Designing a minibinder against a FAS1 domain-containing protein

A surface that mixes hydrophobic side chains, charged groups and exposed backbone poses a chemical problem: a binder must cover the greasy parts while making up for the water it strips from the polar ones. Here that surface belonged to a FAS1 domain-containing protein from Nonlabens sp. YIK11, and its partner was a 64-residue minibinder.

Target sequence: MEYILSFLFVLTIANCGQQKYKQEVKNEPIQLSYENKVYEFLNSIYRHKETSPYNENVYINTNHNLNNSFQNTNKVLLVKLLQEAGSNRRFAISKKALNLNNWAREETNFVSSSFDQKRINLSHLIFKDPRNIVSMQTFNRAKIDGILFLDDFAVLNYPLLDGHVKHLTLFKKENVQYIRINMVTDPAMGTE

Starting binder: MSAKERQREALRQFLSSHRKSVRKIIVKGNKIYIFTSKGYVFVVDRYGWLGALPRSAALAKLRR

Here is the predicted structure of the unmutated complex.
């Protein structure tokens, strides 16, 4: 009696473990990968044709440094970006998002060092290699140095003036779209 | 939040950091051009995006 129950218990555990393993591994797209989040984010924040301060199209350097997104992001400016949003009664920012350690632990794996134009569903958002553009007066040659996600928040690290001005922008995803809620620039370019 | 509100908020945030360097602000169309003492012009677009242009490029856009 006792060994029969033990034998059935062992078979049950082995079968249950096998089922769980196959289901969790084989068909587990429950969470967007970092790359998929990046393209969703870019399609969201540039969705309006007039979102370029430089021209009617949005031109972005096709090369990026996203694998090092958190490392590339100035921590003093990141703290300022998050704390100013936390002080804004219009936009609730979570205590979790105010803690940089939570941002640091988020995955930023991106396989290619360049953006894939096929992943953009906007005709006015165009990835360009700055070496292939004759006139650069209205094109920011800077790379996107980082895109960070934490829950429904996102941070874009995209320097201005061809990389000379640090610029961070904070977004919150509301429904399916990211809404800009704060931005900061390098204080060295302006005033106190 | 409306596009206009986003634009005003972006301008306010820029001015909180750069007020002393601002020399002139020109609104043309749906953009705000912020001329600074540094020789660059910052641009706030219709939706509050911040960019920066050389002075000559900004003046060219303002002539259109």
């Amino acid at each position: 009696m006792e060994y029969i129950l033990s034998f059935l218990f062992v078979l049950t555990i082995a079968n249950c473990g096998q089922q769980k393993y196959k289901q969790e591994v084989k068909n587990e797209p429950i969470q967007l990968s970092y790359e998929n989040k990046v393209y969703e984010f870019l399609n969201s924040i540039y969705r309006h044709k007039e979102t370029s301060p430089y021209n009617e199209n949005v031109y972005i350097n096709t090369n990026h440094n996203l694998n090092n997104s958190f490392q590339n992001t100035n921590k003093v400016l990141l703290v300022k970006l998050l704390q100013e949003a936390g002080s804004n009664r219009r936009f609730a920012i979570s205590k979790k998002a105010l803690n940089l350690n939570n941002w640091a632990r988020e995955e930023t794996n991106f396989v290619s060092s360049s953006f894939d134009q096929k992943r953009i569903n906007l005709s006015h958002l165009i990835f360009k290699d700055p070496r292939n553009i004759v006139s650069m007066q209205t094109f920011n040659r800077a790379k996107i140095d980082g895109i960070l996600f934490l829950d429904d928040f996102a941070v874009l690290n995209y320097p201005l003036l061809d990389g000379h001005v640090k610029h961070l922008t904070l977004f919150k995803k509301e429904n399916v779209q990211y809404i800009r809620i704060n931005m900061v620039t390098d204080p060295a370019m302006g005033t106190e | 939040m409306s596009a206009k509100e986003r634009q005003r908020e972006a301008l306010r945030q820029f001015l909180s950091s750069h007020r002393k360097s601002v020399r002139k602000i020109i609104v043309k169309g749906n953009k705000i051009y912020i001329f600074t003492s540094k020789g660059y012009v910052f641009v706030v677009d219709r939706y509050g995006w911040l960019g920066a242009l050389p002075r000559s490029a900004a003046l060219a856009k303002l002539r259109r």

All structures and binding changes were computed predictions, and none was measured. Each candidate was made from the best design so far, called the reference, and compared with it. Substitutions were always in the binder.

The first candidate was R19Q/F42L. R19, in helix 1, had no stable target contact, while F42, in strand 3, rested against target L160. The prediction suggested essentially unchanged binding, so the starting design remained the reference. Q19 found no partner, L42 only grazed target L160, and binder K31 lost its hydrogen bond to the backbone of target S52. Neither weakened contact seemed essential.

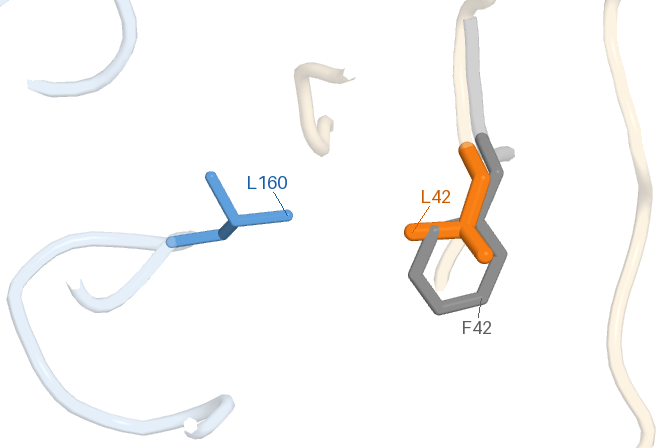
F42L is shown beside target L160, with the old side chain gray, the new one orange and the target blue. Only one of the repeated predictions is pictured each time, with dashes for its possible hydrogen bonds; the text follows the consensus of the predictions, so the two can differ.

D45E lengthened a strand 3 aspartate that touched target T51 and hydrogen-bonded to the backbone of target S52. The variant was expected to keep about the reference's affinity and was not retained. E45 lay against target P53 instead, and the bond from binder K31 was again lost. The old and new contacts may have been of similar value.

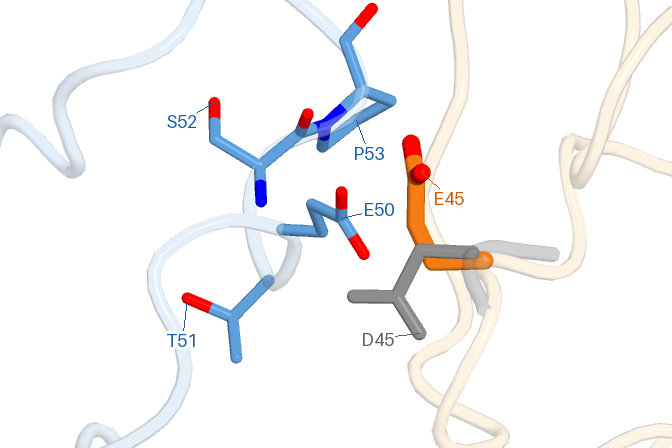
D45E is shown with target E50, T51, S52 and P53.

R19M/D45F replaced the same aspartate, next to target T51 and S52, along with the unengaged R19. The computed verdict was worse binding, and the pair was dropped. The binder could not be placed reliably, so its new contacts were unknown. A rigid ring may have fitted poorly against this target loop, although the two substitutions were not separated.

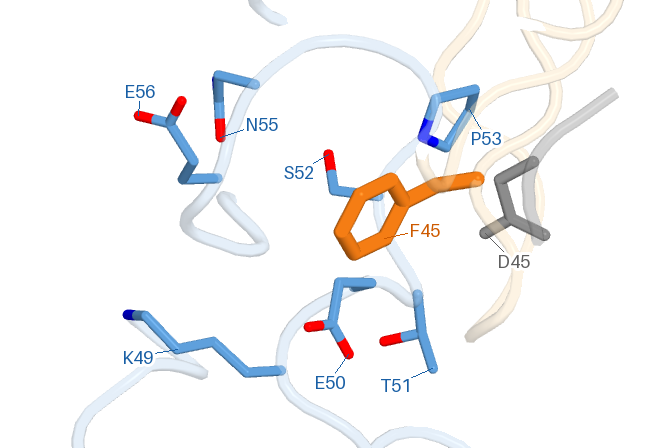
D45F is laid onto the reference pose, near target K49 through P53.

L53F enlarged a strand 4 leucine that leaned on target Y54. It yielded a binder predicted to be roughly equivalent, and the reference stood. F53 still met target Y54, while binder E9 gained a salt bridge with target R89 and binder K38 reached target T191. Additional contacts thus did not guarantee a better prediction.

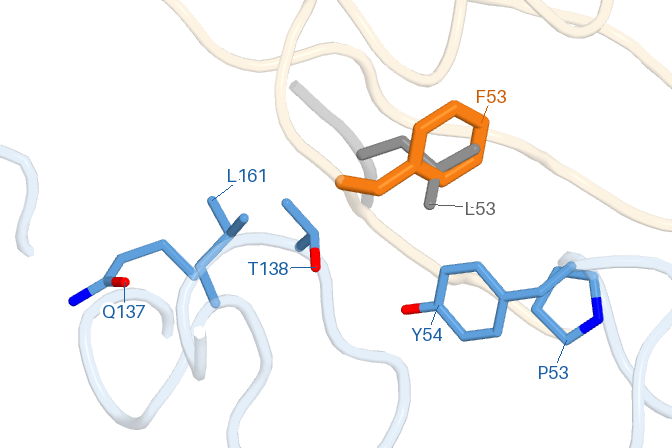
L53F is shown among target P53, Y54, Q137, T138 and L161.

G48E added a side chain to a strand 4 glycine whose backbone hydrogen-bonded to target R180. The predicted call was reduced binding, so glycine stayed. No dependable pose emerged. Glutamate near arginine might look attractive, but glycine permits close backbone approach and unusual torsion angles, and either could have mattered here.

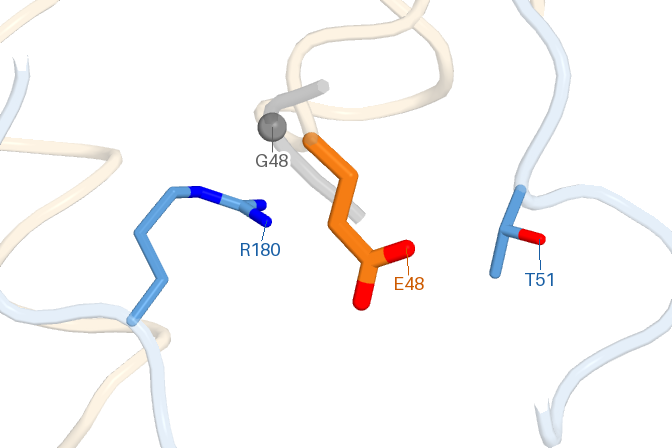
G48E is overlaid on the reference pose, with target T51 and R180.

W49F/L53E changed two strand 4 residues. W49 nestled among target I45, Y46, T51, L156 and F171, and L53 touched target Y54. With both substitutions, the complex was predicted to form about as readily, and neither was kept. The pose shifted, F49 retained only target I45 and Y46, and E53 brushed target L161. Binder Q13, K31 and V43 also lost contacts. The structure did not explain why these losses cost so little.

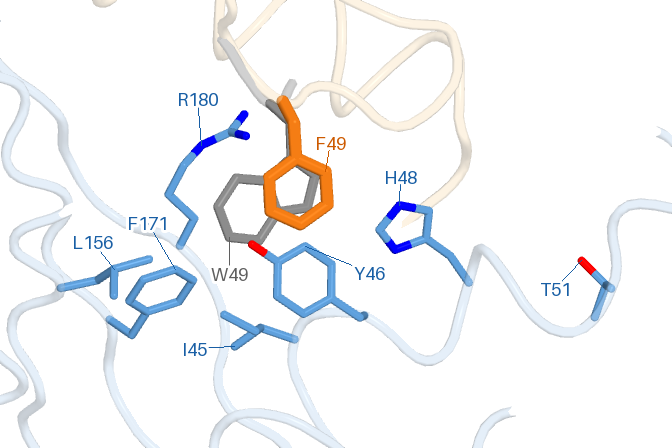
W49F is shown with target residues including I45, Y46, T51, L156 and F171.

S56P altered a helix 2 serine with no lasting target contact. Modelling suggested much the same binding, leaving the reference in place. Proline made no stable contact either, and binder Q13 stopped packing against target N182. Proline often disrupts helices, but it was perhaps tolerated because it sat near the start of this one.

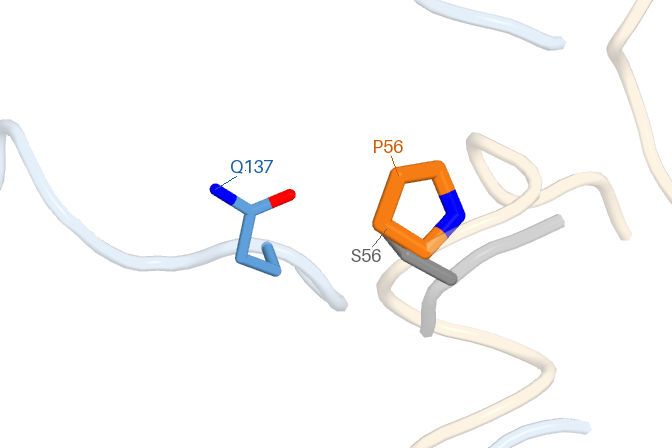
S56P is shown with target Q137.

In E9R/P54A, the helix 1 glutamate had only skimmed target N88 and R90, and the strand 4 proline had no regular partner. This variant was expected to lose a great deal of affinity and was discarded. Its placement was too uncertain to assign contacts. Reversing a charge near target arginines could have caused repulsion, or removing proline could have loosened the binder's backbone, but neither explanation was isolated.

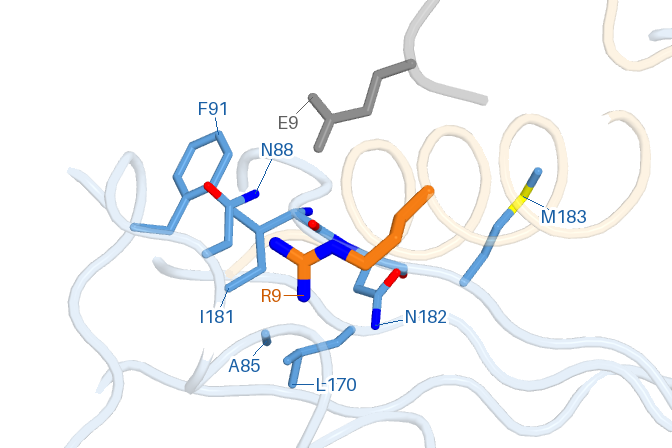
E9R is superimposed on the reference pose, with target residues including N88, F91 and N182.

S56Q returned to the helix 2 serine that lacked a target partner. Predicted binding held steady, and the reference was unchanged. Q56 also stayed free. Binder F42 gained contact with target L161, while binder Q13 lost its packing against target N182 and its bond to the backbone of target M183. Taken with proline, this suggested that position 56 mattered little to the interface.

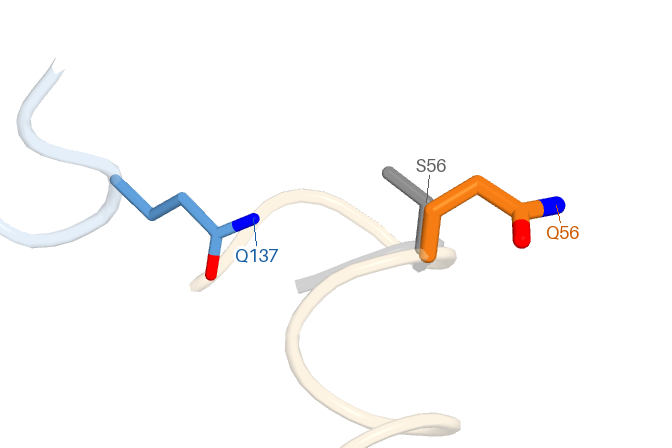
S56Q is shown with target Q137.

L50H replaced a strand 4 leucine surrounded by target L160, H167, M183 and T185. It yielded a binder predicted to be looser and was rejected. The modelled complex had no trustworthy arrangement. Burying a polar ring among largely hydrophobic neighbours was a plausible cause, since histidine needs hydrogen-bond partners once it leaves water.

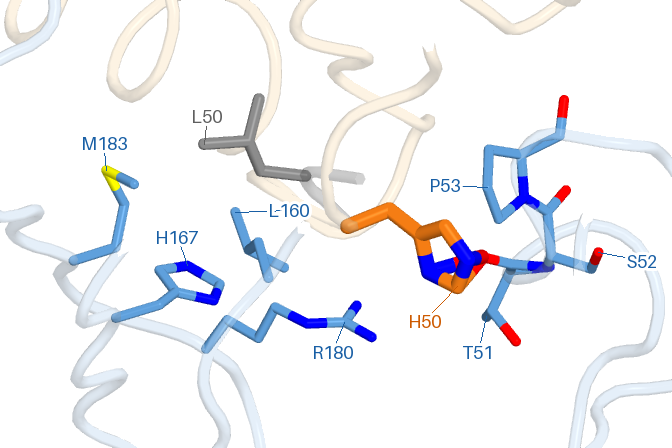
L50H is shown with target residues including L160, H167 and M183.

S17Q/G29D combined a change at a helix 1 serine, in faint contact with target K80, T185 and E192, with one at a loop glycine that had no stable contact. The prediction called for enhanced binding, and this candidate became the reference. Q17 hydrogen-bonded to the backbone of target T185, while D29 remained unengaged. Glutamine's longer reach offered a plausible explanation, but the gain could be credited only to the pair.

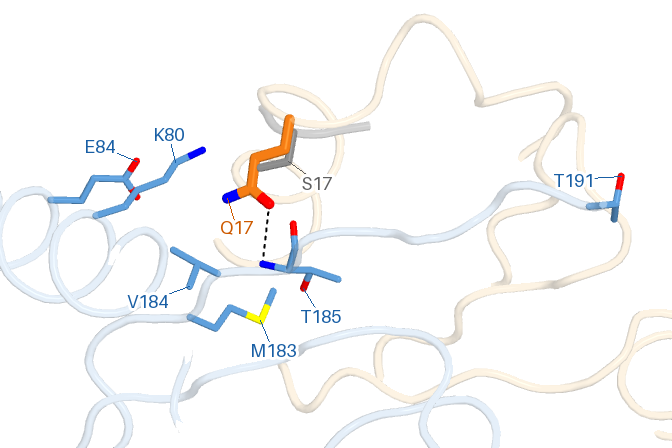
S17Q is shown near target K80, E84, M183, V184, T185 and T191.

L53I exchanged the strand 4 leucine, which now lay against target Y54 and F139, for its isomer. The complex was predicted to form more readily, and L53I joined S17Q/G29D in the reference. The pose shifted, leaving I53 only lightly against target Q137 and L161. Binder Y40 gained target V165, binder D45 formed a salt bridge with target K49, and binder W49 also reached that lysine. Binder M1, V43 and D45 lost their packing with target R90, P53 and T51, respectively. Because β-branched residues favor strands, the benefit may have come from backbone geometry and repositioning more than from direct contact.

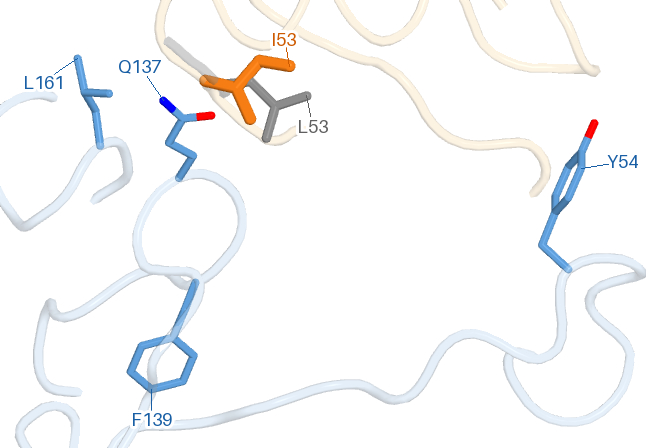
L53I is shown with target Y54, Q137, F139 and L161.

D45M removed the strand 3 aspartate that now formed the salt bridge with target K49. The calculation suggested better binding, and the substitution was added to the reference. M45 lay along target T51, S52 and P53. Binder V43 recovered target P53, and binder Q13 gained hydrogen bonds to target R180 and the backbone of target I181, although binder W49 left target K49. A flexible, nonpolar chain probably followed this loop better than charged glutamate or rigid phenylalanine. Those had been tried in an earlier reference, however, and phenylalanine only alongside R19M.

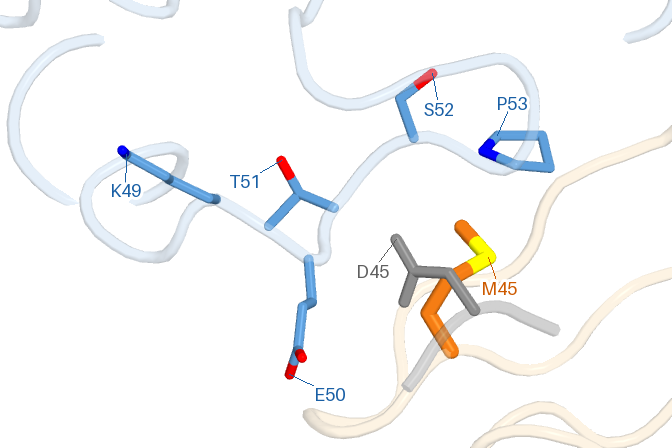
D45M is shown beside target K49, E50, T51, S52 and P53.

Y47V/L50V shortened a loop tyrosine touching target H48 and the strand 4 leucine touching target L160, H167 and M183. The variant was expected to lose affinity and was set aside. V47 still met target H48, but V50 kept only target H167 and M183, while binder A52 gained target L161. Valine seemed too short to reach target L160. That agreed with the preference for leucine suggested by L50H, although Y47V may have contributed.

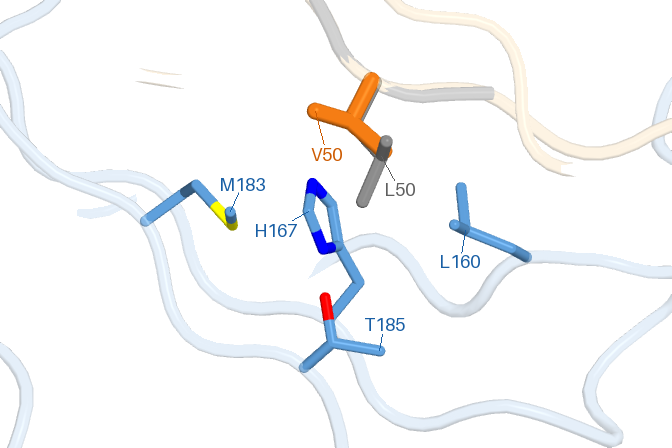
L50V is shown among target L160, H167, M183 and T185.

S16R placed a long, charged side chain on helix 1, where serine had no consistent contact. The computed verdict was little change in binding, so serine was retained. R16 merely grazed target E84 and N182. Proximity to an opposite charge, without a settled salt bridge, apparently offered little.

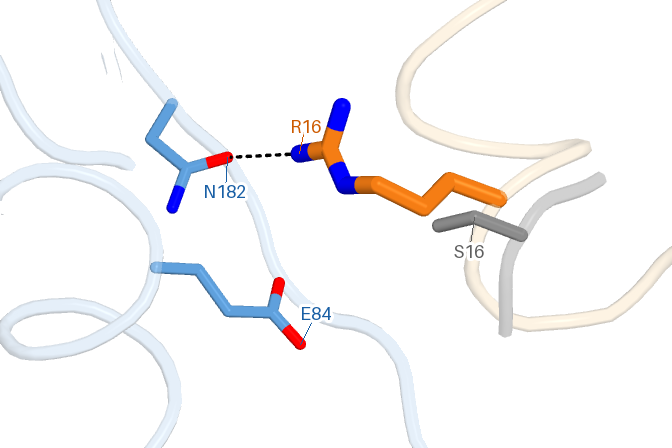
S16R is shown with target E84 and N182.

R6L/G51S replaced a helix 1 arginine, which touched target I179 and sat near the like charge of target R47, and a strand 4 glycine in slight contact with target P53 and L160. It yielded a binder predicted to be about equivalent and was not adopted. The L6 backbone hydrogen-bonded to target R180, S51 met target P53, and binder Q13 bonded to the backbone of target M183. These gains and the relief of repulsion may have been offset by the lost arginine packing.

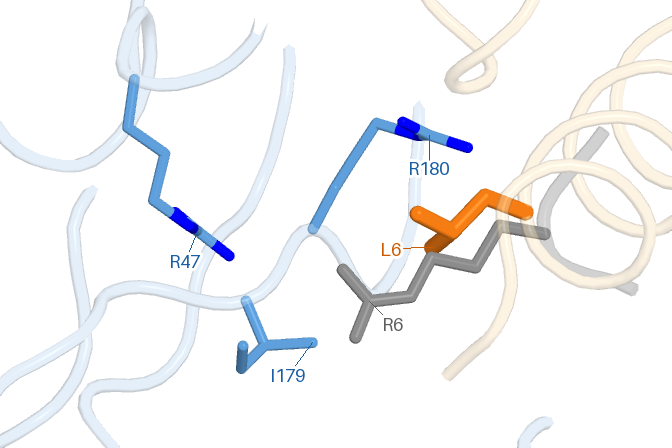
R6L is shown with target R47, I179 and R180.

The best design overall carried S17Q/G29D/D45M/L53I. It was predicted to bind far better than the starting design, and its interface was modelled with confidence.

Final binder: MSAKERQREALRQFLSQHRKSVRKIIVKDNKIYIFTSKGYVFVVMRYGWLGAIPRSAALAKLRR

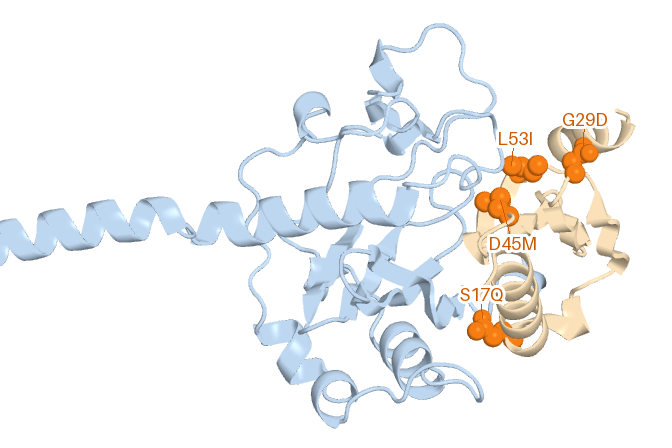
The whole final complex is shown with the target pale blue, the binder pale orange and the side chains that differ from the start as orange spheres.

The predictions favored an interface centred on binder strands 3 and 4. Glycine suited position 48, with its backbone bonded to target R180, and leucine suited position 50, against target L160, H167 and M183. Binder W49 occupied the hydrophobic patch around target I45, Y46 and F171, though phenylalanine was tolerated alongside L53E. Flexible, nonpolar methionine was favored at 45, along target T51 to P53. Isoleucine was favored at 53, where it met target P53 and Y54 in the final model. Binder Y40 and F42 added aromatic packing around target L160, L161 and V165, while helix 1 supplied glutamines at 13 and 17, the latter introduced with G29D, to bond with the target backbone.

The predictions disfavored glutamate at binder position 48 and histidine at 50, as well as the pairs Y47V/L50V, R19M/D45F and, most strongly, E9R/P54A. The substitutions tried at the peripheral positions 16 and 56 made little difference. On the whole, the models favored nonpolar side chains of fitting shape on the strands, supported by polar ones long enough to reach the target's backbone.